# Fitting a Nanobody to Ribosomal Protein uS8

A phenylalanine lies exposed on a loop of uS8, a protein of the small ribosomal subunit from *Archaeoglobus fulgidus*. It was part of the site chosen for a 124-residue nanobody. All structures and binding outcomes here came from computational prediction, and none was measured in an assay.

Target sequence: MSVDTLSNAMIAIKNAEMVGEKKCEIKPASKLIGNVLKVMKDYGYIKGFEYVENHRGGKFIVELSGNINDCGAIRPRFSSSVTEYEMYEKRYLPARDFGILIVSTTKGVMSQKDARKQRLGGVLLAYVY

Starting nanobody: QVQLVESGGGLVQAGGSLRLSCAASRRLSSFKSVAWFRQAPGKEREFVAKINIAGGTTTYGDSVKGRFTISRDKGKNTVYLQMDSLKPEDTAVYYCAAFLPLNKRRPGEPKFYWGQGTQVTVSS

Folding the sequences together gives this model.
Amino acid sequence: MSVDTLSNAMIAIKNAEMVGEKKCEIKPASKLIGNVLKVMKDYGYIKGFEYVENHRGGKFIVELSGNINDCGAIRPRFSSSVTEYEMYEKRYLPARDFGILIVSTTKGVMSQKDARKQRLGGVLLAYVY
Amino acid sequence: QVQLVESGGGLVQAGGSLRLSCAASRRLSSFKSVAWFRQAPGKEREFVAKINIAGGTTTYGDSVKGRFTISRDKGKNTVYLQMDSLKPEDTAVYYCAAFLPLNKRRPGEPKFYWGQGTQVTVSS
């Protein structure tokens, strides 16, 4: 069975937002998922999240605010140079400066806006707007 | 379907104020969010402000934070953009857009609808 826990996490958030739920549970937790959630929180797409140890891989409880129009994991995980971010922004986001791409860089998981400022390429993980 | 009509644009001196209105053909409660975008000549369209309809949460583009305020009328199908401390670089056509909840879209319906735009010109 193919298991992409980030893709499953993003689907869970999207589905919960679609029906207007206030909370979303993500199992299992991972450092990657936590890093993605941190970026989403910093940009105001979620109110916050909490790690809960359950001794079965942990879980996140995500507090939703209705601030997401759409989100998802990017598959495959394309590598992008700084100059290529614009192409992916146009593909996944509806307008300039609306929404973010979340990328894994050598300096950590961050938005493509922050990665561009730091002149870092990276691996595309997710989009949200 | 959904029609959005912007109004309130015009010519204003730098430092001045304008209020834009976006009137929708549906109740605002039928939308997930409403946003303002702008496009200056020769530039791509950029995000200005968004309001989430259910919770009232607002977000702003970096270039307008602290100067622009998005709000909604409680009793009408109208979203406003109050623009204060206007600068010549705010000159653009301003568009509103309304986003449908994903579970409320009809087959073939776009994720969001755009208005026709209203011109704002800020002179120095």

Numbering runs sequentially along each chain rather than by an antibody scheme. In the starting model, the target's loop from P94 to F98 met the nanobody's framework, CDR2 and CDR3. Target N67 faced CDR2, N69 faced CDR1 and CDR3, and the helix bearing K14, E17 and M18 met those same two loops. All mutations were in the nanobody, and each variant was built on and compared with the best design so far, called the working design.

## The CDR3 and CDR2 contacts

The first variant was K111→Y, which replaced a CDR3 lysine that formed a salt bridge with target D70 and a hydrogen bond with Y129. In the model, it appeared to leave binding about the same. The tyrosine found no lasting contact, suggesting that the lysine's polar pairings had contributed little overall. The working design kept K111.

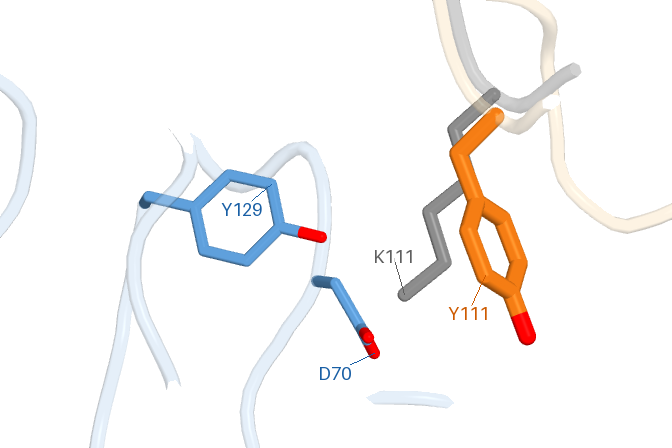
K111→Y beside target D70 and Y129, with the old side chain gray, the new one orange and target residues blue. Dashes in these pictures mark polar contacts in a single prediction; the text counts only contacts that most of the models share.

K50→R + T57→F altered CDR2, where K50 hydrogen-bonded to the backbone of target N67 and lay against F98, and T57 rested on N67. Tighter binding was computed for the pair. Arginine kept the lysine's contacts, while phenylalanine reached target G44 as well as N67, plausibly covering more surface. This variant alone could not divide the credit, and both mutations were carried forward.

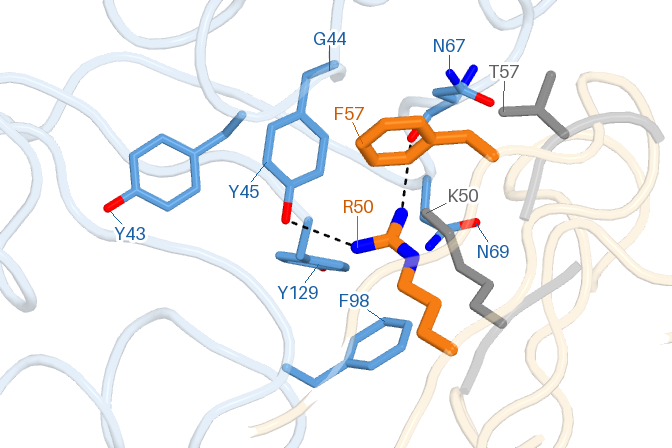
K50→R + T57→F among target G44, Y45, N67 and F98.

F112→Y added a hydroxyl to a CDR3 ring that now packed against target P94 and F98. Predicted binding was impaired. The tyrosine only grazed P94 and no longer engaged F98, perhaps because its polar tip fitted this nonpolar patch poorly. F112 stayed.

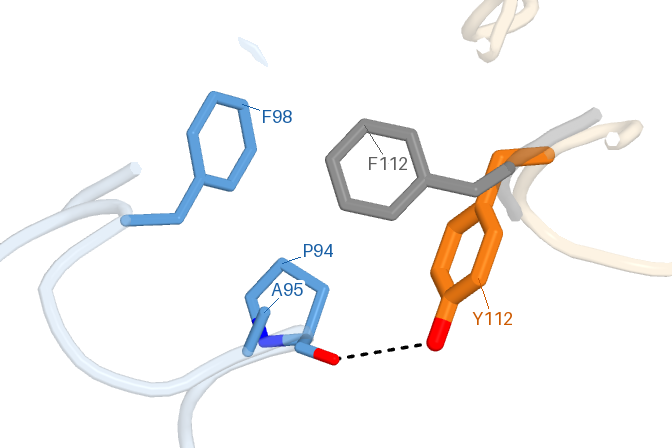
F112→Y near target P94, A95 and F98.

R50→G + L102→F removed the arginine that met target N67 and F98, and enlarged a CDR3 leucine lying against K14, M18 and D70. The modeled complex seemed more loosely bound. Glycine made no steady contact, and F102 kept K14 and M18 but lost D70. Deleting the arginine was a likely cost, although the two effects could not be separated. Neither mutation was kept.

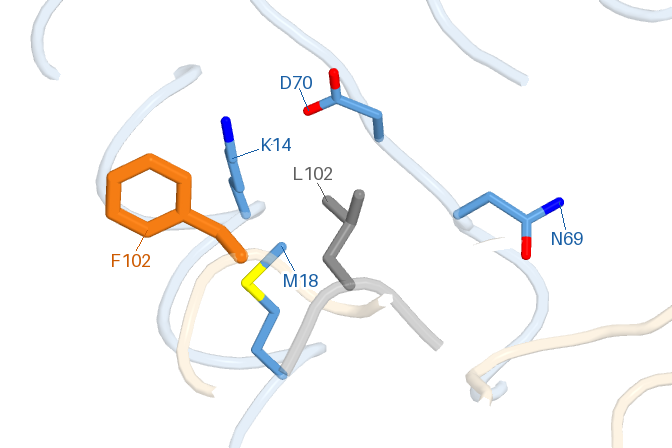
The L102→F mutation with target K14, M18, N69 and D70.

R50→K restored the original lysine at the position bridging target N67 and F98, with F57 still present. Predicted affinity went down. Lysine packed against F98 but missed the N67 backbone, which it had reached in the starting design. Charge alone was evidently insufficient, and arginine's broader guanidinium group probably made that hydrogen bond more dependably. R50 was retained.

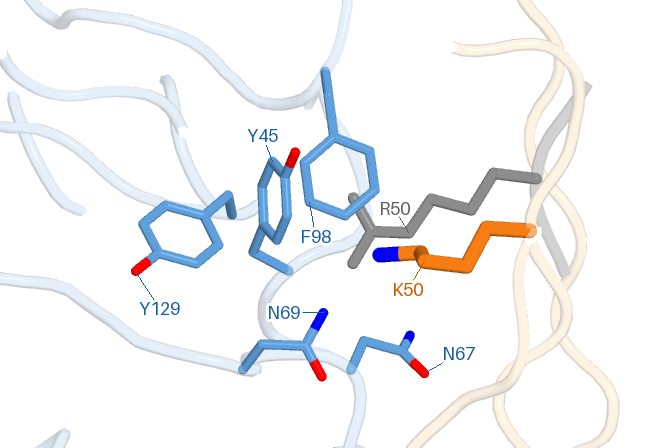
R50→K near target N67, N69 and F98.

F112→I exchanged the ring on target P94 and F98 for a branched aliphatic side chain. This appeared to impair binding in the model. Isoleucine held P94 but lost F98, and nanobody R50 lost its bond to N67. Since tyrosine had also missed F98, phenylalanine's particular fit seemed to matter beyond hydrophobicity or aromaticity alone, and it remained.

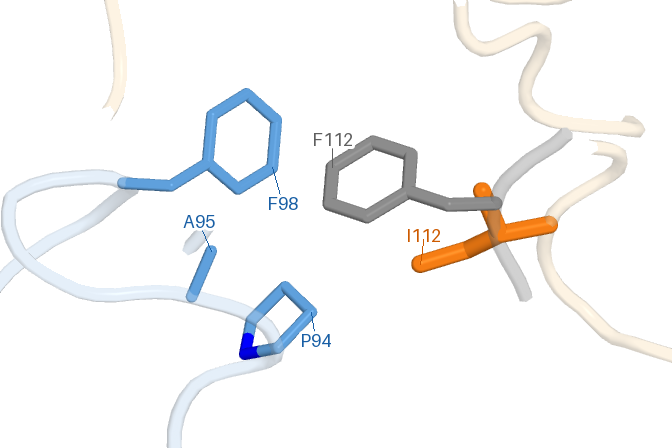
F112→I beside target P94, A95 and F98.

## Around the target's N67 loop

N52→H replaced a CDR2 asparagine that packed against target N67 and hydrogen-bonded to its backbone. The computation gave weaker binding. Histidine preserved both interactions, but neighboring R50 lost its own bond to that backbone, so the bulkier ring may have disturbed the local arrangement. The working design kept N52.

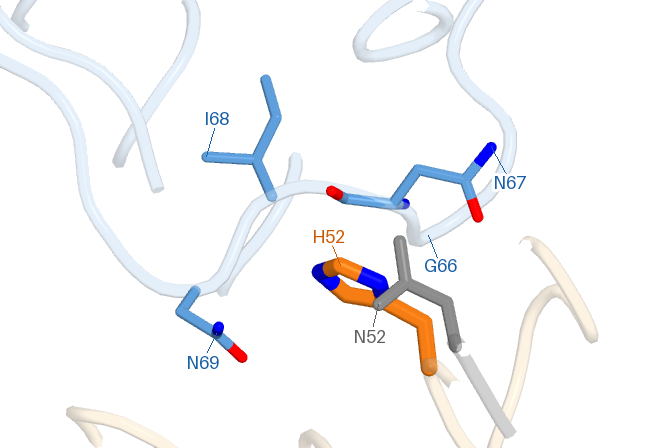
N52→H alongside target G66, N67, I68 and N69.

F57→S took away the ring lying on target G44 and N67. Binding was predicted to suffer. Serine hydrogen-bonded to N67, but the packing was gone, as was the bond from nanobody N52 to the N67 backbone. Broad surface coverage apparently served this position better than a small polar group, and F57 was kept.

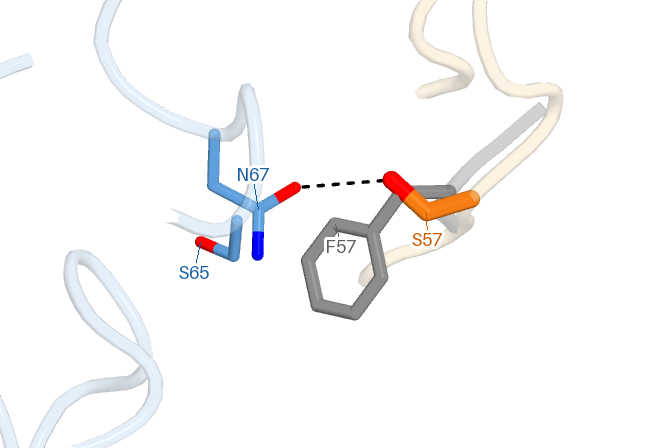
F57→S near target S65 and N67, with the previous binder laid onto the new pose.

R50→Y put an aromatic residue where arginine joined the target's N67 backbone and F98. The predicted complex seemed less tightly bound. Tyrosine packed against F98 without making the backbone bond; nanobody N52 also lost its bond to N67, and F57 left G44. The rigid ring probably could not serve both target residues, and arginine stayed.

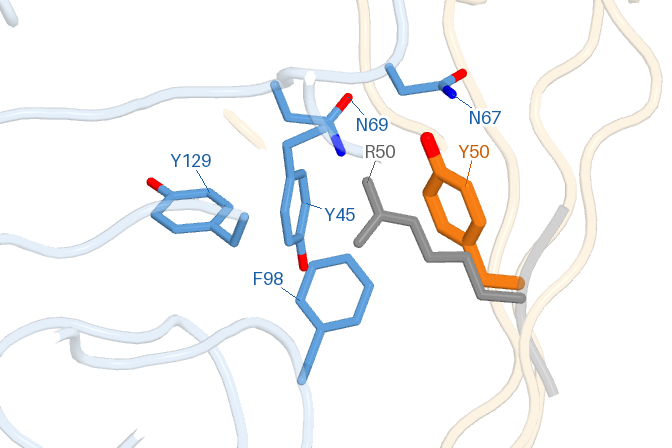
R50→Y among target Y45, N67, N69 and F98.

G55→S added a small side chain to a CDR2 glycine that had only brushed target S65 and N67. Predicted affinity rose sharply. The serine hydrogen-bonded to N67, while nanobody F57 gained packing against target Y45 and the backbone of framework D62 bonded to D97. The hydroxyl seemed to supply a polar partner in available space, perhaps settling the whole loop. S55 joined the working design.

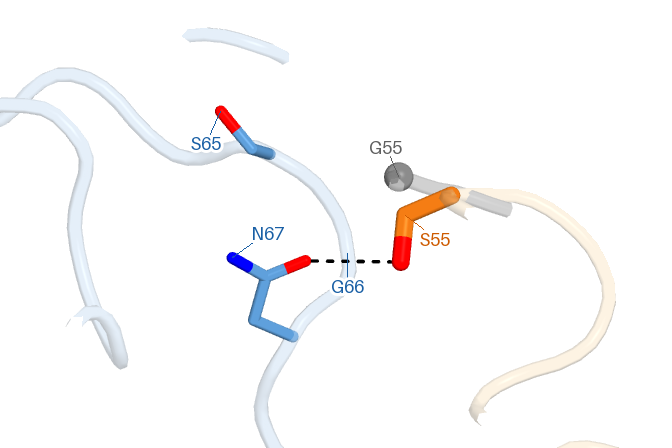
G55→S beside target S65, G66 and N67.

## CDR1 and the target's helix

A35→Y + N103→W enlarged a CDR1 alanine that had slight contact with target F98 and a CDR3 asparagine that lay against M18 and hydrogen-bonded to its backbone. Modeled binding appeared severely impaired. The nanobody could not be placed with confidence, so no new contacts could be assigned. Crowding by either large ring was possible but unproven, and both mutations were dropped.

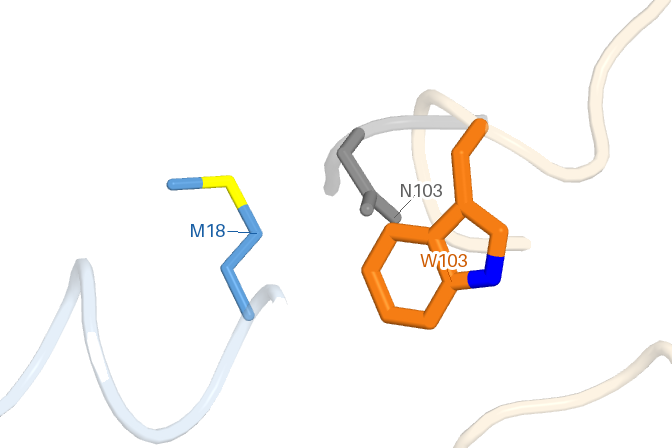
The N103→W mutation near target M18, with the variant laid onto the earlier design's pose.

F31→L changed a CDR1 residue that had no persistent contact with the target. Computed binding was tighter. Leucine had no such contact either, so the contacts did not explain the gain; an effect on the shape of CDR1 was one possibility. L31 was carried forward.

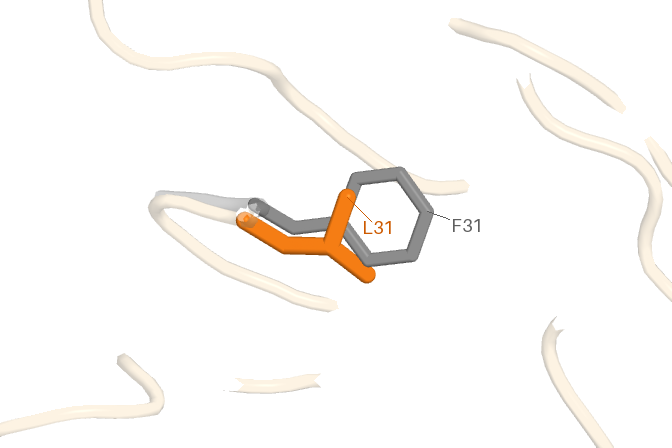
F31→L, with no target residue close enough to be drawn.

S55→N + L102→F replaced the serine bonded to target N67 and the leucine against K14, M18 and D70. Predicted binding was greatly impaired. Yet N55 bonded to both N67 and the S65 backbone, and F102 extended its packing to E17 and N69. Elsewhere, nanobody F57 lost target Y45, and N52 lost its packing on N67 and a bond to N69. The larger side chains may have gained contacts at the expense of CDR2's fit, though neither could be blamed alone. Both were discarded.

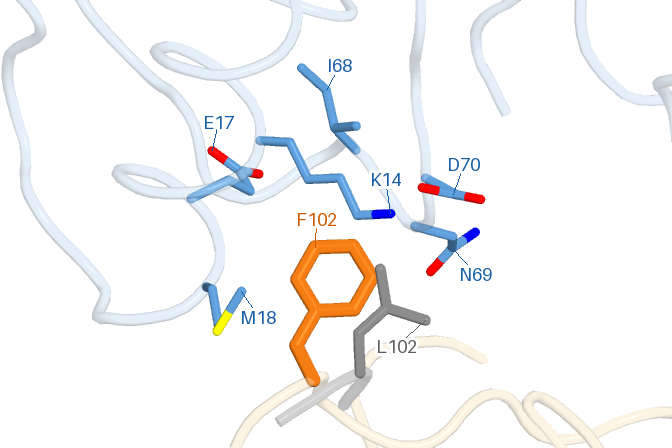
The L102→F mutation with target K14, E17, M18, N69 and D70.

R50→K + L102→F changed the arginine on target N67 and F98 together with the leucine on K14, M18 and D70. The modeled complex seemed far looser. Lysine again missed the N67 backbone, F102 lost D70, and nanobody F57 parted from Y45. Lysine had already been unfavorable by itself, so the phenylalanine's share remained uncertain. The working design was unchanged.

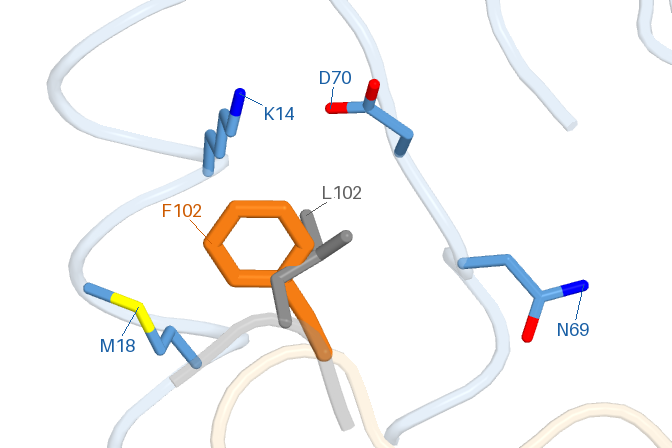
The L102→F mutation beside target K14, M18, N69 and D70.

## Packing near F98 and Y129

F99→V + F112→R replaced two CDR3 rings, F99 against target N69 and Y129 and F112 against P94 and F98. Predicted affinity fell steeply, and no reliable binding position emerged. Valine might have left a gap, and arginine would have brought charge to a nonpolar patch, but neither explanation could be checked. Both phenylalanines stayed.

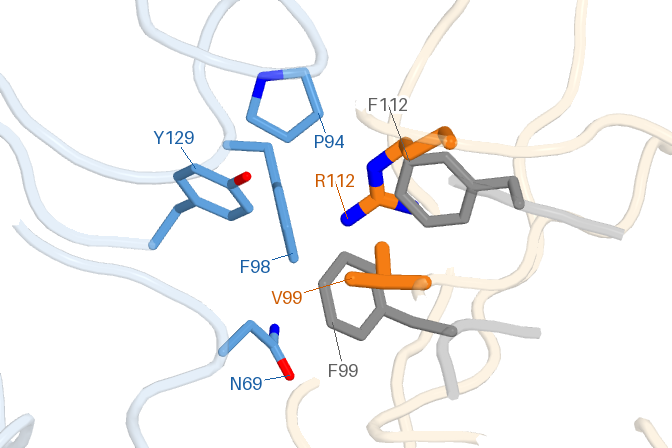
F99→V + F112→R with target N69, P94, F98 and Y129.

R50→F exchanged the arginine spanning target N67 and F98 for a purely nonpolar ring. In the model, this appeared to weaken binding greatly. Phenylalanine packed against F98 but had no side-chain donor for the N67 backbone. Nanobody N52 also lost its bond to N69, and F57 lost Y45. As with lysine and tyrosine, touching F98 was apparently not enough, and R50 was retained.

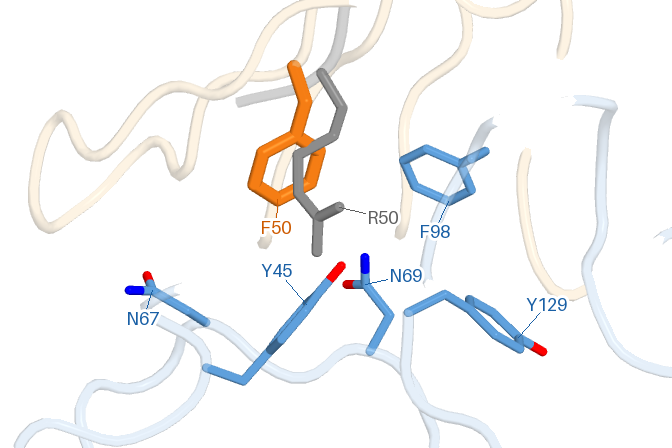
R50→F among target Y45, N67, N69 and F98.

## The interface as a whole

The best design carried F31→L + K50→R + G55→S + T57→F. It was predicted to bind far better than the starting nanobody, with a confidently modeled interface.

Final nanobody: QVQLVESGGGLVQAGGSLRLSCAASRRLSSLKSVAWFRQAPGKEREFVARINIASGFTTYGDSVKGRFTISRDKGKNTVYLQMDSLKPEDTAVYYCAAFLPLNKRRPGEPKFYWGQGTQVTVSS

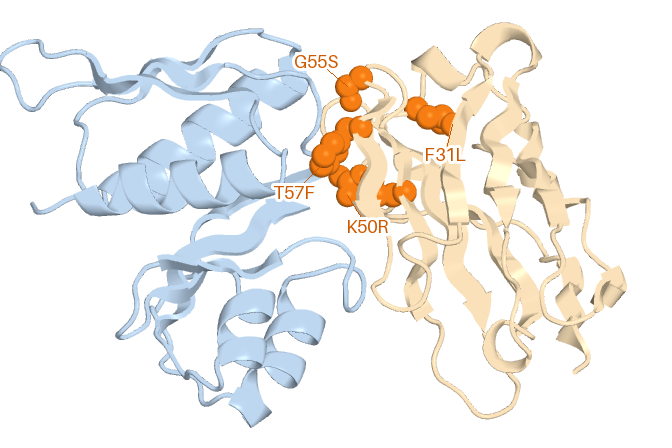
The final complex, with the target pale blue, the nanobody pale orange and the side chains that differ from the start shown as orange spheres.

The predictions favored a CDR2 closely fitted around target N67. That meant arginine at 50 to span the N67 backbone and F98, asparagine rather than histidine at 52, a small hydroxyl at 55, and an aromatic ring at 57 to cover G44 and Y45. They also favored phenylalanine at 112 against target P94 and F98, with framework F37 and F47 completing the packing around F98.

Nanobody F99, L102 and N103 covered the target's N69, Y129 and helix, but were changed only in pairs, so their individual requirements stayed uncertain. The salt bridge from K111 seemed dispensable, and leucine was preferred at 31 without a direct contact. The predictions argued against lysine or aromatics at 50, serine at 57, and tyrosine or isoleucine at 112. More tentatively, they discouraged added bulk at 35, 102 and 103, and new contacts that came at the cost of the fit around N67.